Client: The target is holo-[acyl-carrier-protein] synthase from Gordonia: MRISVGCDLIDVADVAESIDTFGDRYLHRVYTEQEVAACEGSAFAERLAARFAAKEAVIKALGMVDVPTPLREIEVVSRAGVPSVVLSGGVARWADACGWSGSSVSLSHTGSQAMAVVMGFVRE

The starting minibinder is: RRRAELSPEELYAEVHERLKEVMDRFLRGELKSISELLRELVEVLRAALEQAGAEEAEAEIVFSDPDGNEEPVPLVVESADDDQ

Predicted starting complex, target first:
Amino acid sequence: MRISVGCDLIDVADVAESIDTFGDRYLHRVYTEQEVAACEGSAFAERLAARFAAKEAVIKALGMVDVPTPLREIEVVSRAGVPSVVLSGGVARWADACGWSGSSVSLSHTGSQAMAVVMGFVRE
Amino acid sequence: RRRAELSPEELYAEVHERLKEVMDRFLRGELKSISELLRELVEVLRAALEQAGAEEAEAEIVFSDPDGNEEPVPLVVESADDDQ
């Protein structure tokens, strides 16, 4: 078994500014409806920023750097407070071609920064 | 009698809280550098791989900050010469 790991740190302000400037257009371009709904409430921009960081971390773990990647194809879901990643479309096909059989994701944020670590399990 | 047979997914679910603790500490300013952050993350991941039965594994954490700087950080599991 091999692993692939990606980590990303971003400023919450960048996400907050995109939301303020573009509203639903930004949200629908980057996130699924389920992701937006899961983040509604307190810390909305911070929680979305953490999910953005997770999407970027997946791209890094998959080696998709410099590949145009639809971020909606990387969905962060949460069950019982435990986040996980669901891949679809071209990203899912890339992951399967790389031998990715599963992954783990961890998220964190403050009012100013958000961060994610993704570990992908690679079949040999 | 089902010990030491955890799948990678089960093991990583157990380490999720440890990874989150490290990231929370960094974001609160308790770890003062990206190097400290990455070392702590590597230690959690290394322990997880050892618990999953990996004797030696090599990986790399690809990290970037808001300015887009990227720094690969090696993740090495070493247990052949353990003098704990």
């Amino acid at each position: 078994m091999r692993i692939s790991v990606g980590c990303d740190l971003i400023d919450v302000a960048d996400v907050a500014e995109s939301i303020d400037t573009f509203g639903d257009r930004y949200l629908h371009r980057v996130y699924t409806e389920q992701e937006v709904a899961a983040c509604e409430g307190s810390a909305f921009a911070e929680r979305l920023a953490a999910r953005f960081a997770a999407k970027e971390a997946v791209i890094k773990a998959l080696g998709m750097v410099d590949v145009p990647t639809p971020l909606r194809e990387i969905e962060v879901v949460s069950r019982a407070g435990v986040p996980s990643v669901v891949l679809s479309g071209g990203v899912a096909r890339w992951a399967d071609a790389c031998g990715w059989s599963g992954s783990s994701v961890s998220l964190s944020h403050t009012g100013s920064q958000a961060m994610a670590v993704v570990m992908g399990f690679v079949r040999e | 009698r089902r010990r030491a047979e955890l799948s990678p997914e089960e093991l990583y679910a157990e380490v999720h809280e440890r990874l989150k603790e490290v990231m929370d500490r960094f974001l609160r300013g308790e770890l003062k550098s990206i190097s400290e952050l990455l070392r702590e993350l590597v230690e959690v991941l290394r322990a997880a791989l050892e618990q999953a039965g990996a004797e030696e594994a090599e990986a790399e954490i690809v990290f970037s900050d808001p300015d887009g700087n990227e720094e690969p950080v090696p993740l090495v599991v070493e247990s052949a010469d353990d003098d704990q």

Consultant: All structures and binding outcomes here are computed predictions, not measurements.

Client: Is a variant with p.Phe63Met and p.Asp65Glu worth synthesizing for tighter binding?

Consultant: No, it is predicted to bind worse. On the binder's first strand, Phe63 lies against target Cys7 and Leu9, while Asp65 grazes Leu9. The variant has no reliable pose. Losing the rigid ring may matter, but the edits cannot be separated. The starting design remains the template, meaning the best so far.

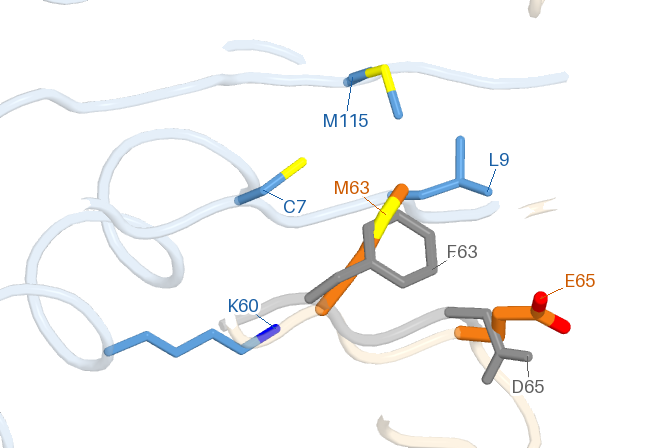
p.Phe63Met and p.Asp65Glu near target Cys7 and Leu9, with old side chains gray, new ones orange and target residues blue. Throughout, dashed lines are the polar contacts of just the one model drawn; only those that persist from model to model count as bonds in the text.

Client: Tell me whether p.Leu19Lys, p.Phe26Tyr and p.Leu45Ile together gain or lose affinity.

Consultant: They gain predicted affinity. In the binder's first helix, Leu19 only rests on target Ser106, whereas Lys19 hydrogen-bonds to Ser104 and Ser106 and reaches Val117. Lysine's long stem and polar tip plausibly suit this mixed surface. Tyr26 adds target Met115 to its Leu9 contact, and Ile45, in the second helix, keeps Val5 and Met119. All three edits enter the template and share the credit.

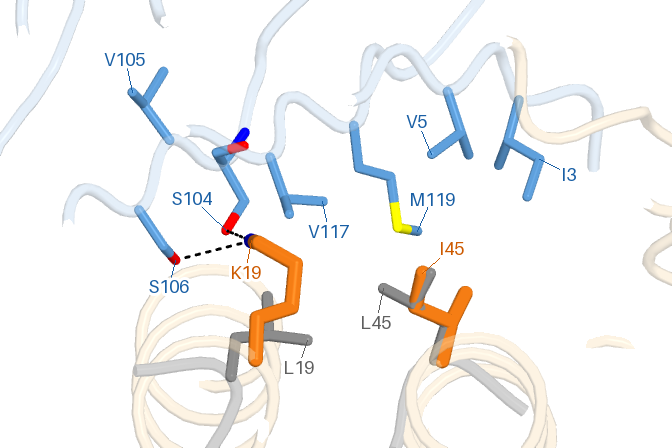
p.Leu19Lys and p.Leu45Ile with target Val5, Ser104, Ser106, Val117 and Met119.

Client: How do p.Met23Tyr and p.Leu49Phe alter recognition of the target?

Consultant: Predicted recognition worsens sharply, leaving no dependable pose. Binder Met23 nestles between target Ser106–Ser108 and Met115–Val117, and Leu49 touches Ile3. Rigid rings may fit poorly where these flexible chains sit. The template stays.

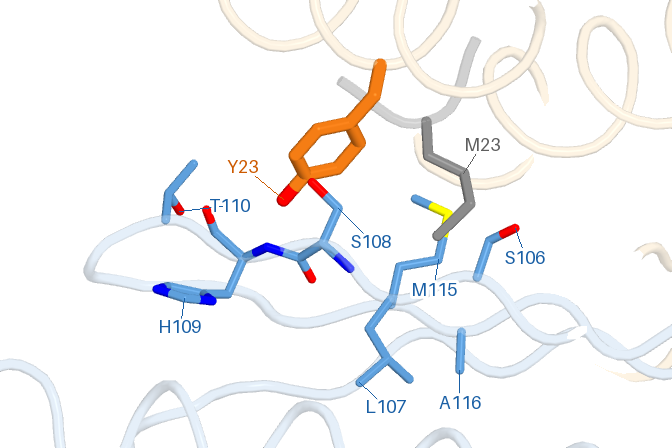
p.Met23Tyr laid onto the earlier pose, near target Ser106–Ser108 and Met115.

Client: Does p.Ala59Val reduce affinity?

Consultant: Yes, the model expects a reduction. Ala59, on the binder's first strand, sits against target Ile3; valine only brushes Ile3 and Val5. Farther along, binder Ser64 loses its backbone hydrogen bonds to target Cys7 and Leu9, suggesting looser strand pairing in this template. Alanine stays.

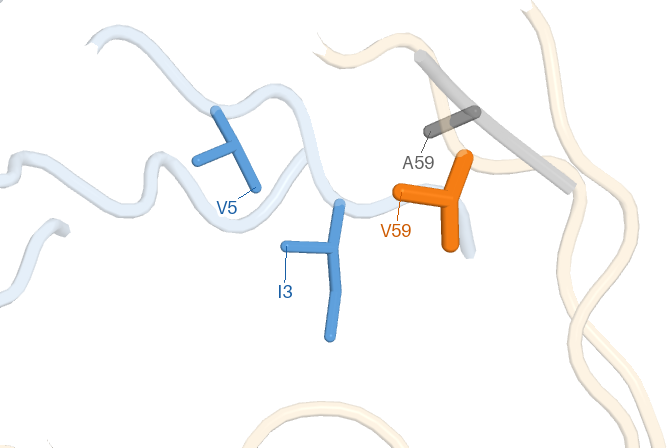
p.Ala59Val beside target Ile3 and Val5.

Client: Do p.Tyr12Trp, p.Leu49Gln and p.Asp65Ile make the binder stick better?

Consultant: No, predicted binding is much worse, with no trustworthy pose. In the template, these positions touch target Phe121, Ile3 and Leu9, respectively. A larger ring could crowd the first site, and a polar amide may suit Ile3 poorly, but the cause is unresolved. None is kept.

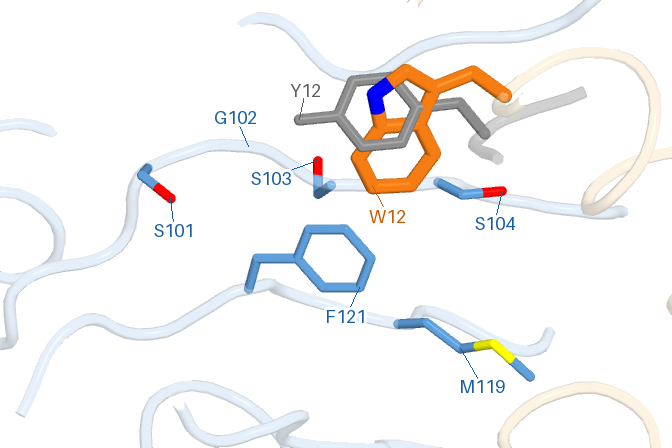
p.Tyr12Trp near target Ser104, Met119 and Phe121.

Client: Is combining p.His16Phe with p.Leu37Ala worthwhile?

Consultant: No, it is expected to bind far worse, and no convincing pose emerges. Binder His16 touches target Pro83 and hydrogen-bonds to Val105's backbone and Ser106; phenylalanine's ring cannot make such bonds. Alanine also shortens the side chain with which binder Leu37 meets target Met115. Either loss could matter, and the template stands.

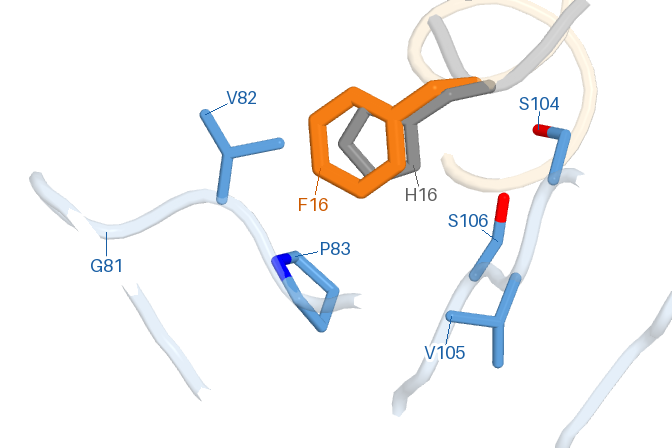
p.His16Phe near target Pro83, Val105 and Ser106.

Client: Does p.Pro72Arg gain or lose affinity?

Consultant: It gains affinity in the model and joins the template. Position 72, on the binder's second strand, has no steady target contact either way. Elsewhere, binder Glu56 and Ala57 engage target Met1. Replacing proline restores a backbone NH and might settle the binder's sheet, but direct contacts don't explain the gain.

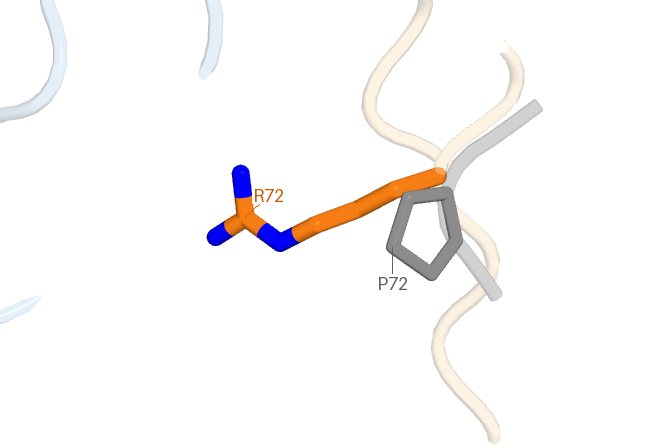
p.Pro72Arg, with no target residue close enough to draw.

Client: How is recognition affected by p.Tyr26Lys with p.Phe63Ile?

Consultant: It is predicted to deteriorate greatly. Binder Lys26 loses target Met115 and scarcely reaches Leu9, while Ile63 keeps Cys7 but loses Leu9. Removing both rings probably leaves this hydrophobic patch poorly covered. The template keeps them.

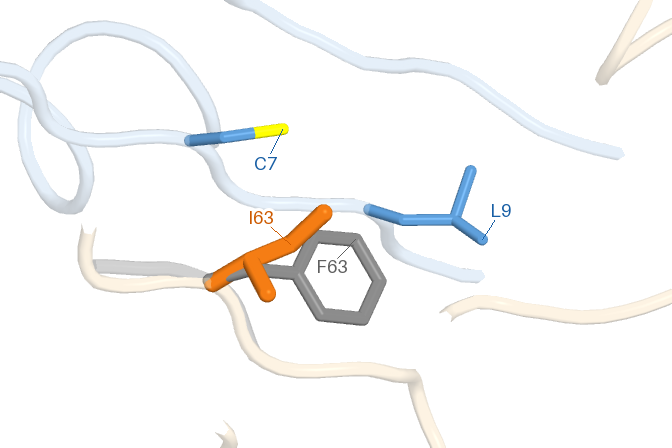
p.Phe63Ile beside target Cys7 and Leu9.

Client: Do p.Leu37Met, p.Ile61Leu and p.Pro66Asn lower affinity?

Consultant: Yes, computed affinity falls steeply. Binder Met37 and Leu61 retain their target partners, Met115 and Val5. In the binder's loop, however, Pro66 lies along target Leu9, Ile10 and Asp11, whereas Asn66 just skims Leu9. That makes losing proline's compact ring the likeliest cause, though it is not isolated. Nothing carries forward.

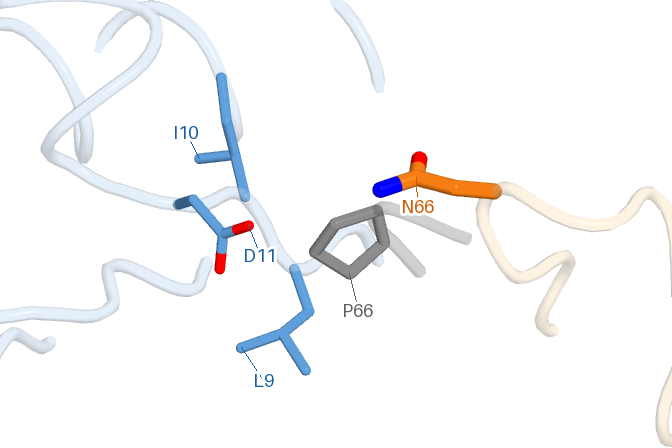
p.Pro66Asn near target Leu9, Ile10 and Asp11.

Client: Does p.Pro66Tyr improve binding?

Consultant: No, modelled binding worsens. Tyr66 keeps target Ile10 and Asp11 and trades packing on Leu9 for a backbone hydrogen bond. Meanwhile, binder Ile45 loses target Val5 and Ala57 loses Met1. Proline's constrained backbone may help position the adjoining strand, and it stays.

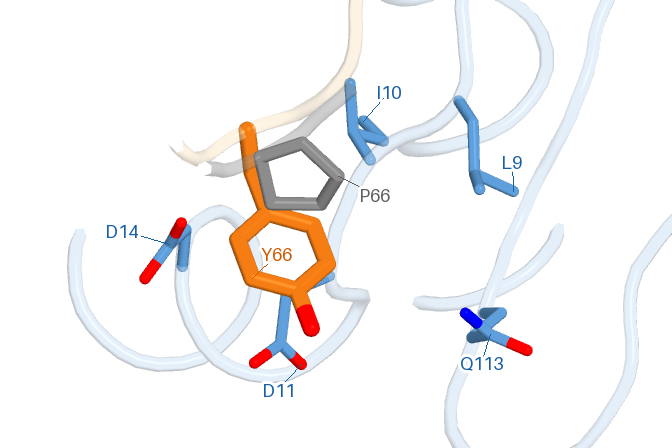
p.Pro66Tyr near target Leu9, Ile10 and Asp11.

Client: Would p.Ala59Val with p.Phe63Tyr be worth making?

Consultant: Yes, it is predicted to bind far better and becomes the template. Val59 again only brushes target Ile3 and Val5, and Tyr63 keeps Cys7 but loses Leu9, so local contacts don't explain the gain. Elsewhere, binder Lys19 picks up target Val105 and Met119, and Val44 reaches Met119, suggesting the helices settle differently. Valine alone fared worse, which points toward tyrosine or the combination, although that earlier template also lacked Arg72.

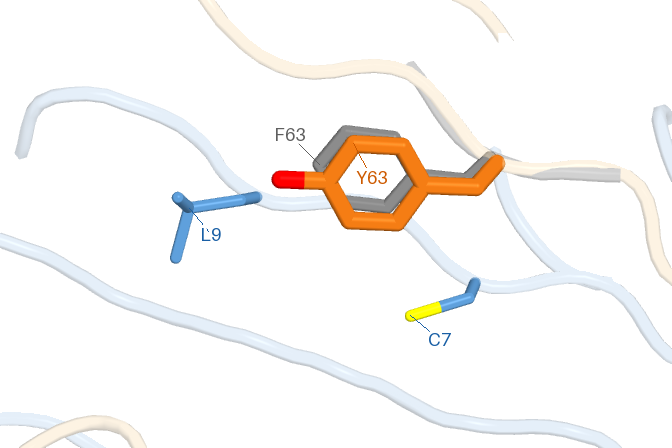
p.Phe63Tyr beside target Cys7 and Leu9.

Client: Is affinity gained or lost with p.Val59Leu and p.Tyr63Ile?

Consultant: Much is lost, by prediction. Binder Leu59 settles on target Val5, but Ile63 leaves Cys7 and hardly touches Leu9. Binder Tyr26 also loses target Met115. Each variant without a ring at 63 has fared worse, suggesting a need for a broad aromatic face, though other edits accompany them all. The template holds.

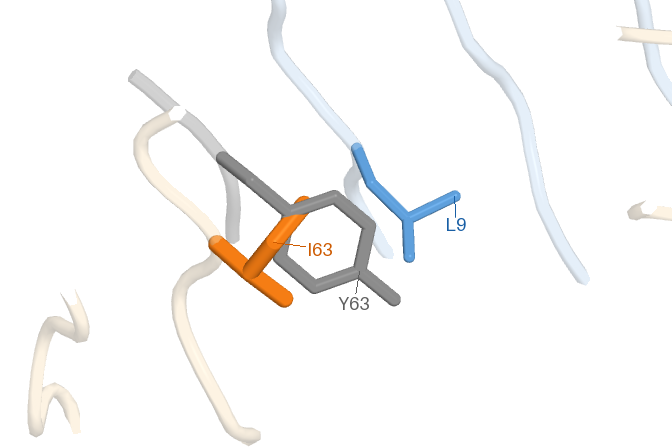
p.Tyr63Ile near target Leu9, with the old binder laid onto the new pose.

Client: What does p.His16Tyr do to recognition?

Consultant: Modelled recognition worsens. Tyr16 still lies against target Val82, Pro83 and Ser106, but the hydrogen bonds to Ser104 and Val105 disappear, as does one to Ser106. Histidine's smaller ring apparently places its nitrogens where tyrosine's distant hydroxyl cannot substitute. His16 stays.

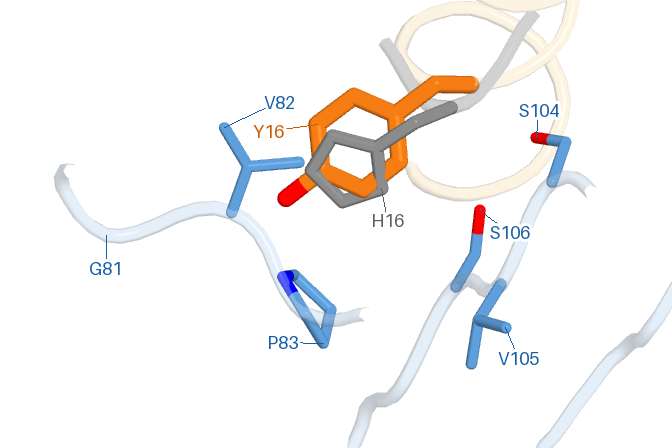
p.His16Tyr near target Val82, Pro83 and Ser104–Ser106.

Client: Do p.Leu49Lys and p.Glu58Arg reduce affinity?

Consultant: Yes, predicted affinity drops heavily. Binder Lys49 gives up target Met1 and only grazes Ile3. Arg58 loses Glu58's backbone bonds to target Met1 and Ile3, and binder Glu60 loses its own to Ile3. Added positive charge near target Arg2 may peel this end of the strand away. Neither edit is kept.

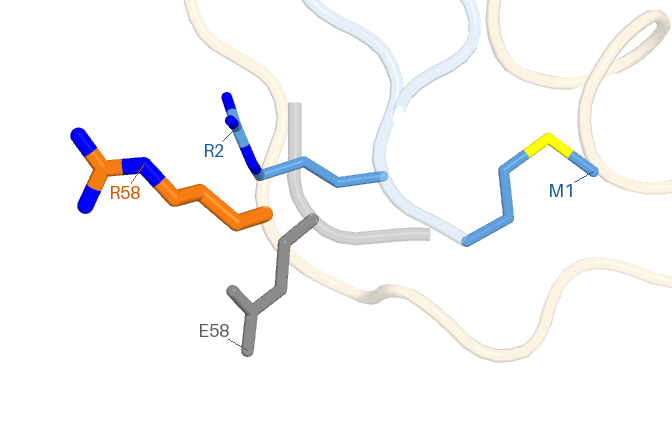
p.Glu58Arg beside target Met1 and Arg2.

Client: Does the binder hold on better with p.His16Gln and p.Lys19Leu?

Consultant: No, it is expected to bind worse. Gln16 hydrogen-bonds to the target backbone at Pro83 and Val105 but lacks histidine's ring packing. Leu19 cannot reproduce lysine's bonds to target Ser104 and Ser106, and makes only glancing contact with Ser106 and Val117. Both losses could contribute, so the template is unchanged.

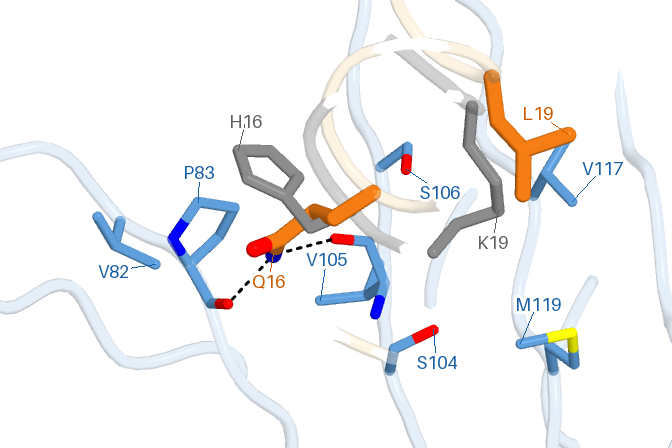
p.His16Gln and p.Lys19Leu near target Pro83, Ser104–Ser106 and Val117.

Client: Is p.Lys19Leu with p.Asp24Asn worth synthesizing?

Consultant: No, the prediction is weaker binding. Binder Asn24 preserves aspartate's hydrogen bond to target Ser108, while Leu19 retains only Met119 from lysine's contacts. The lost serine bonds are the likelier cause, though removing aspartate's charge might also count. The template stays.

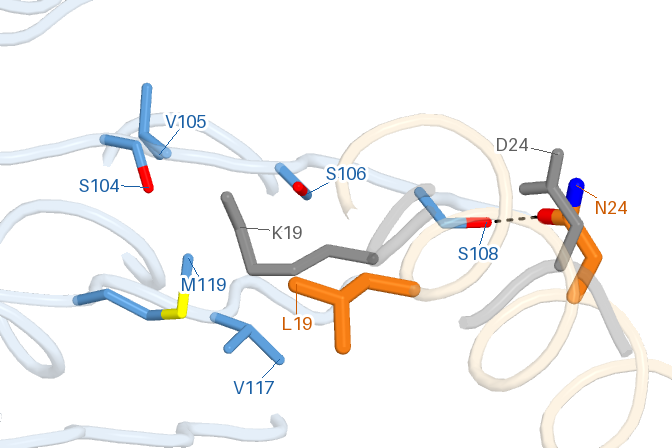
p.Lys19Leu and p.Asp24Asn near target Ser104, Ser106, Ser108 and Met119.

Client: Tell me whether p.Met23Ala with p.Ser64Tyr gains or loses affinity.

Consultant: It suffers a large predicted loss. Binder Ala23 keeps only target Met115 from methionine's broad footprint. Ser64 pairs with the backbone of target Cys7 and Leu9 and hydrogen-bonds to Asp8 and Lys60; Tyr64 instead pairs with Val5 and leans on Lys60 and Ala61. This suggests a hollow under the helix and a strand pushed out of register. Both edits are dropped.

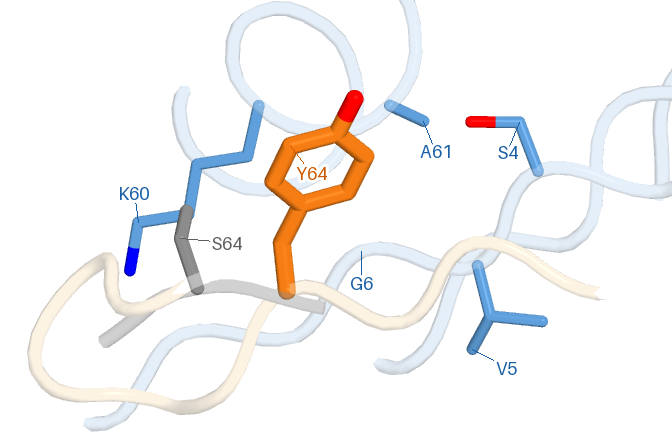
p.Ser64Tyr near target Val5, Lys60 and Ala61, with the old binder laid onto the new pose.

Client: Which design comes out best overall?

Consultant: The template carrying p.Leu19Lys, p.Phe26Tyr, p.Leu45Ile, p.Ala59Val, p.Phe63Tyr and p.Pro72Arg. It is predicted to bind far better than the start, with a confidently modelled interface. Its sequence is: RRRAELSPEELYAEVHERKKEVMDRYLRGELKSISELLRELVEVIRAALEQAGAEEAEVEIVYSDPDGNEERVPLVVESADDDQ

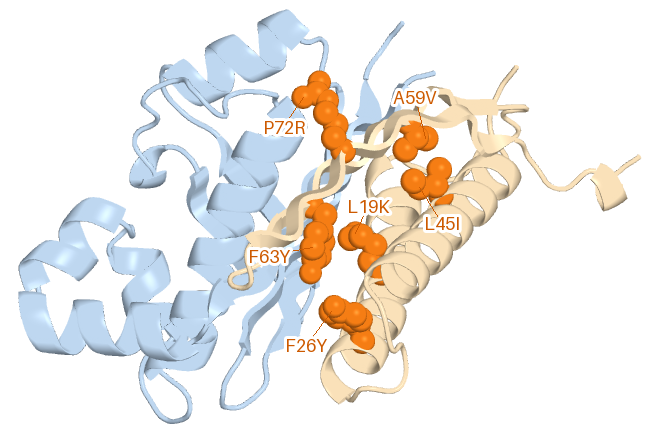
The final complex, with the target pale blue, the binder pale orange and changed side chains as orange spheres.

Client: What does this target want from a binder?

Consultant: The predictions favor a strand paired along target Met1–Leu9 through the backbones of binder Glu58, Glu60, Val62 and Ser64. They prefer a small polar side chain at 64, an aromatic ring at 63 over target Cys7, and proline at 66. Val59 succeeds only alongside Tyr63, and Arg72 seems to help indirectly.

On the first helix, they favor His16 and Lys19, which combine packing with hydrogen bonds around target Ser104–Ser106, and Asp24 bonding to target Ser108. Flexible Met23 fills the space between target strands, with aromatic Tyr12 against target Phe121 and Tyr26 against Met115. The second helix supplies aliphatic cover for target Met115, Val117, Met119 and Met1.

They disfavor replacing His16 or Pro66, enlarging or shrinking Met23, removing the rings at 26 and 63, bulk at 64, and positive charge at 49 and 58. Most of these warnings come from combined edits; those for His16 and Pro66 also have support from single ones.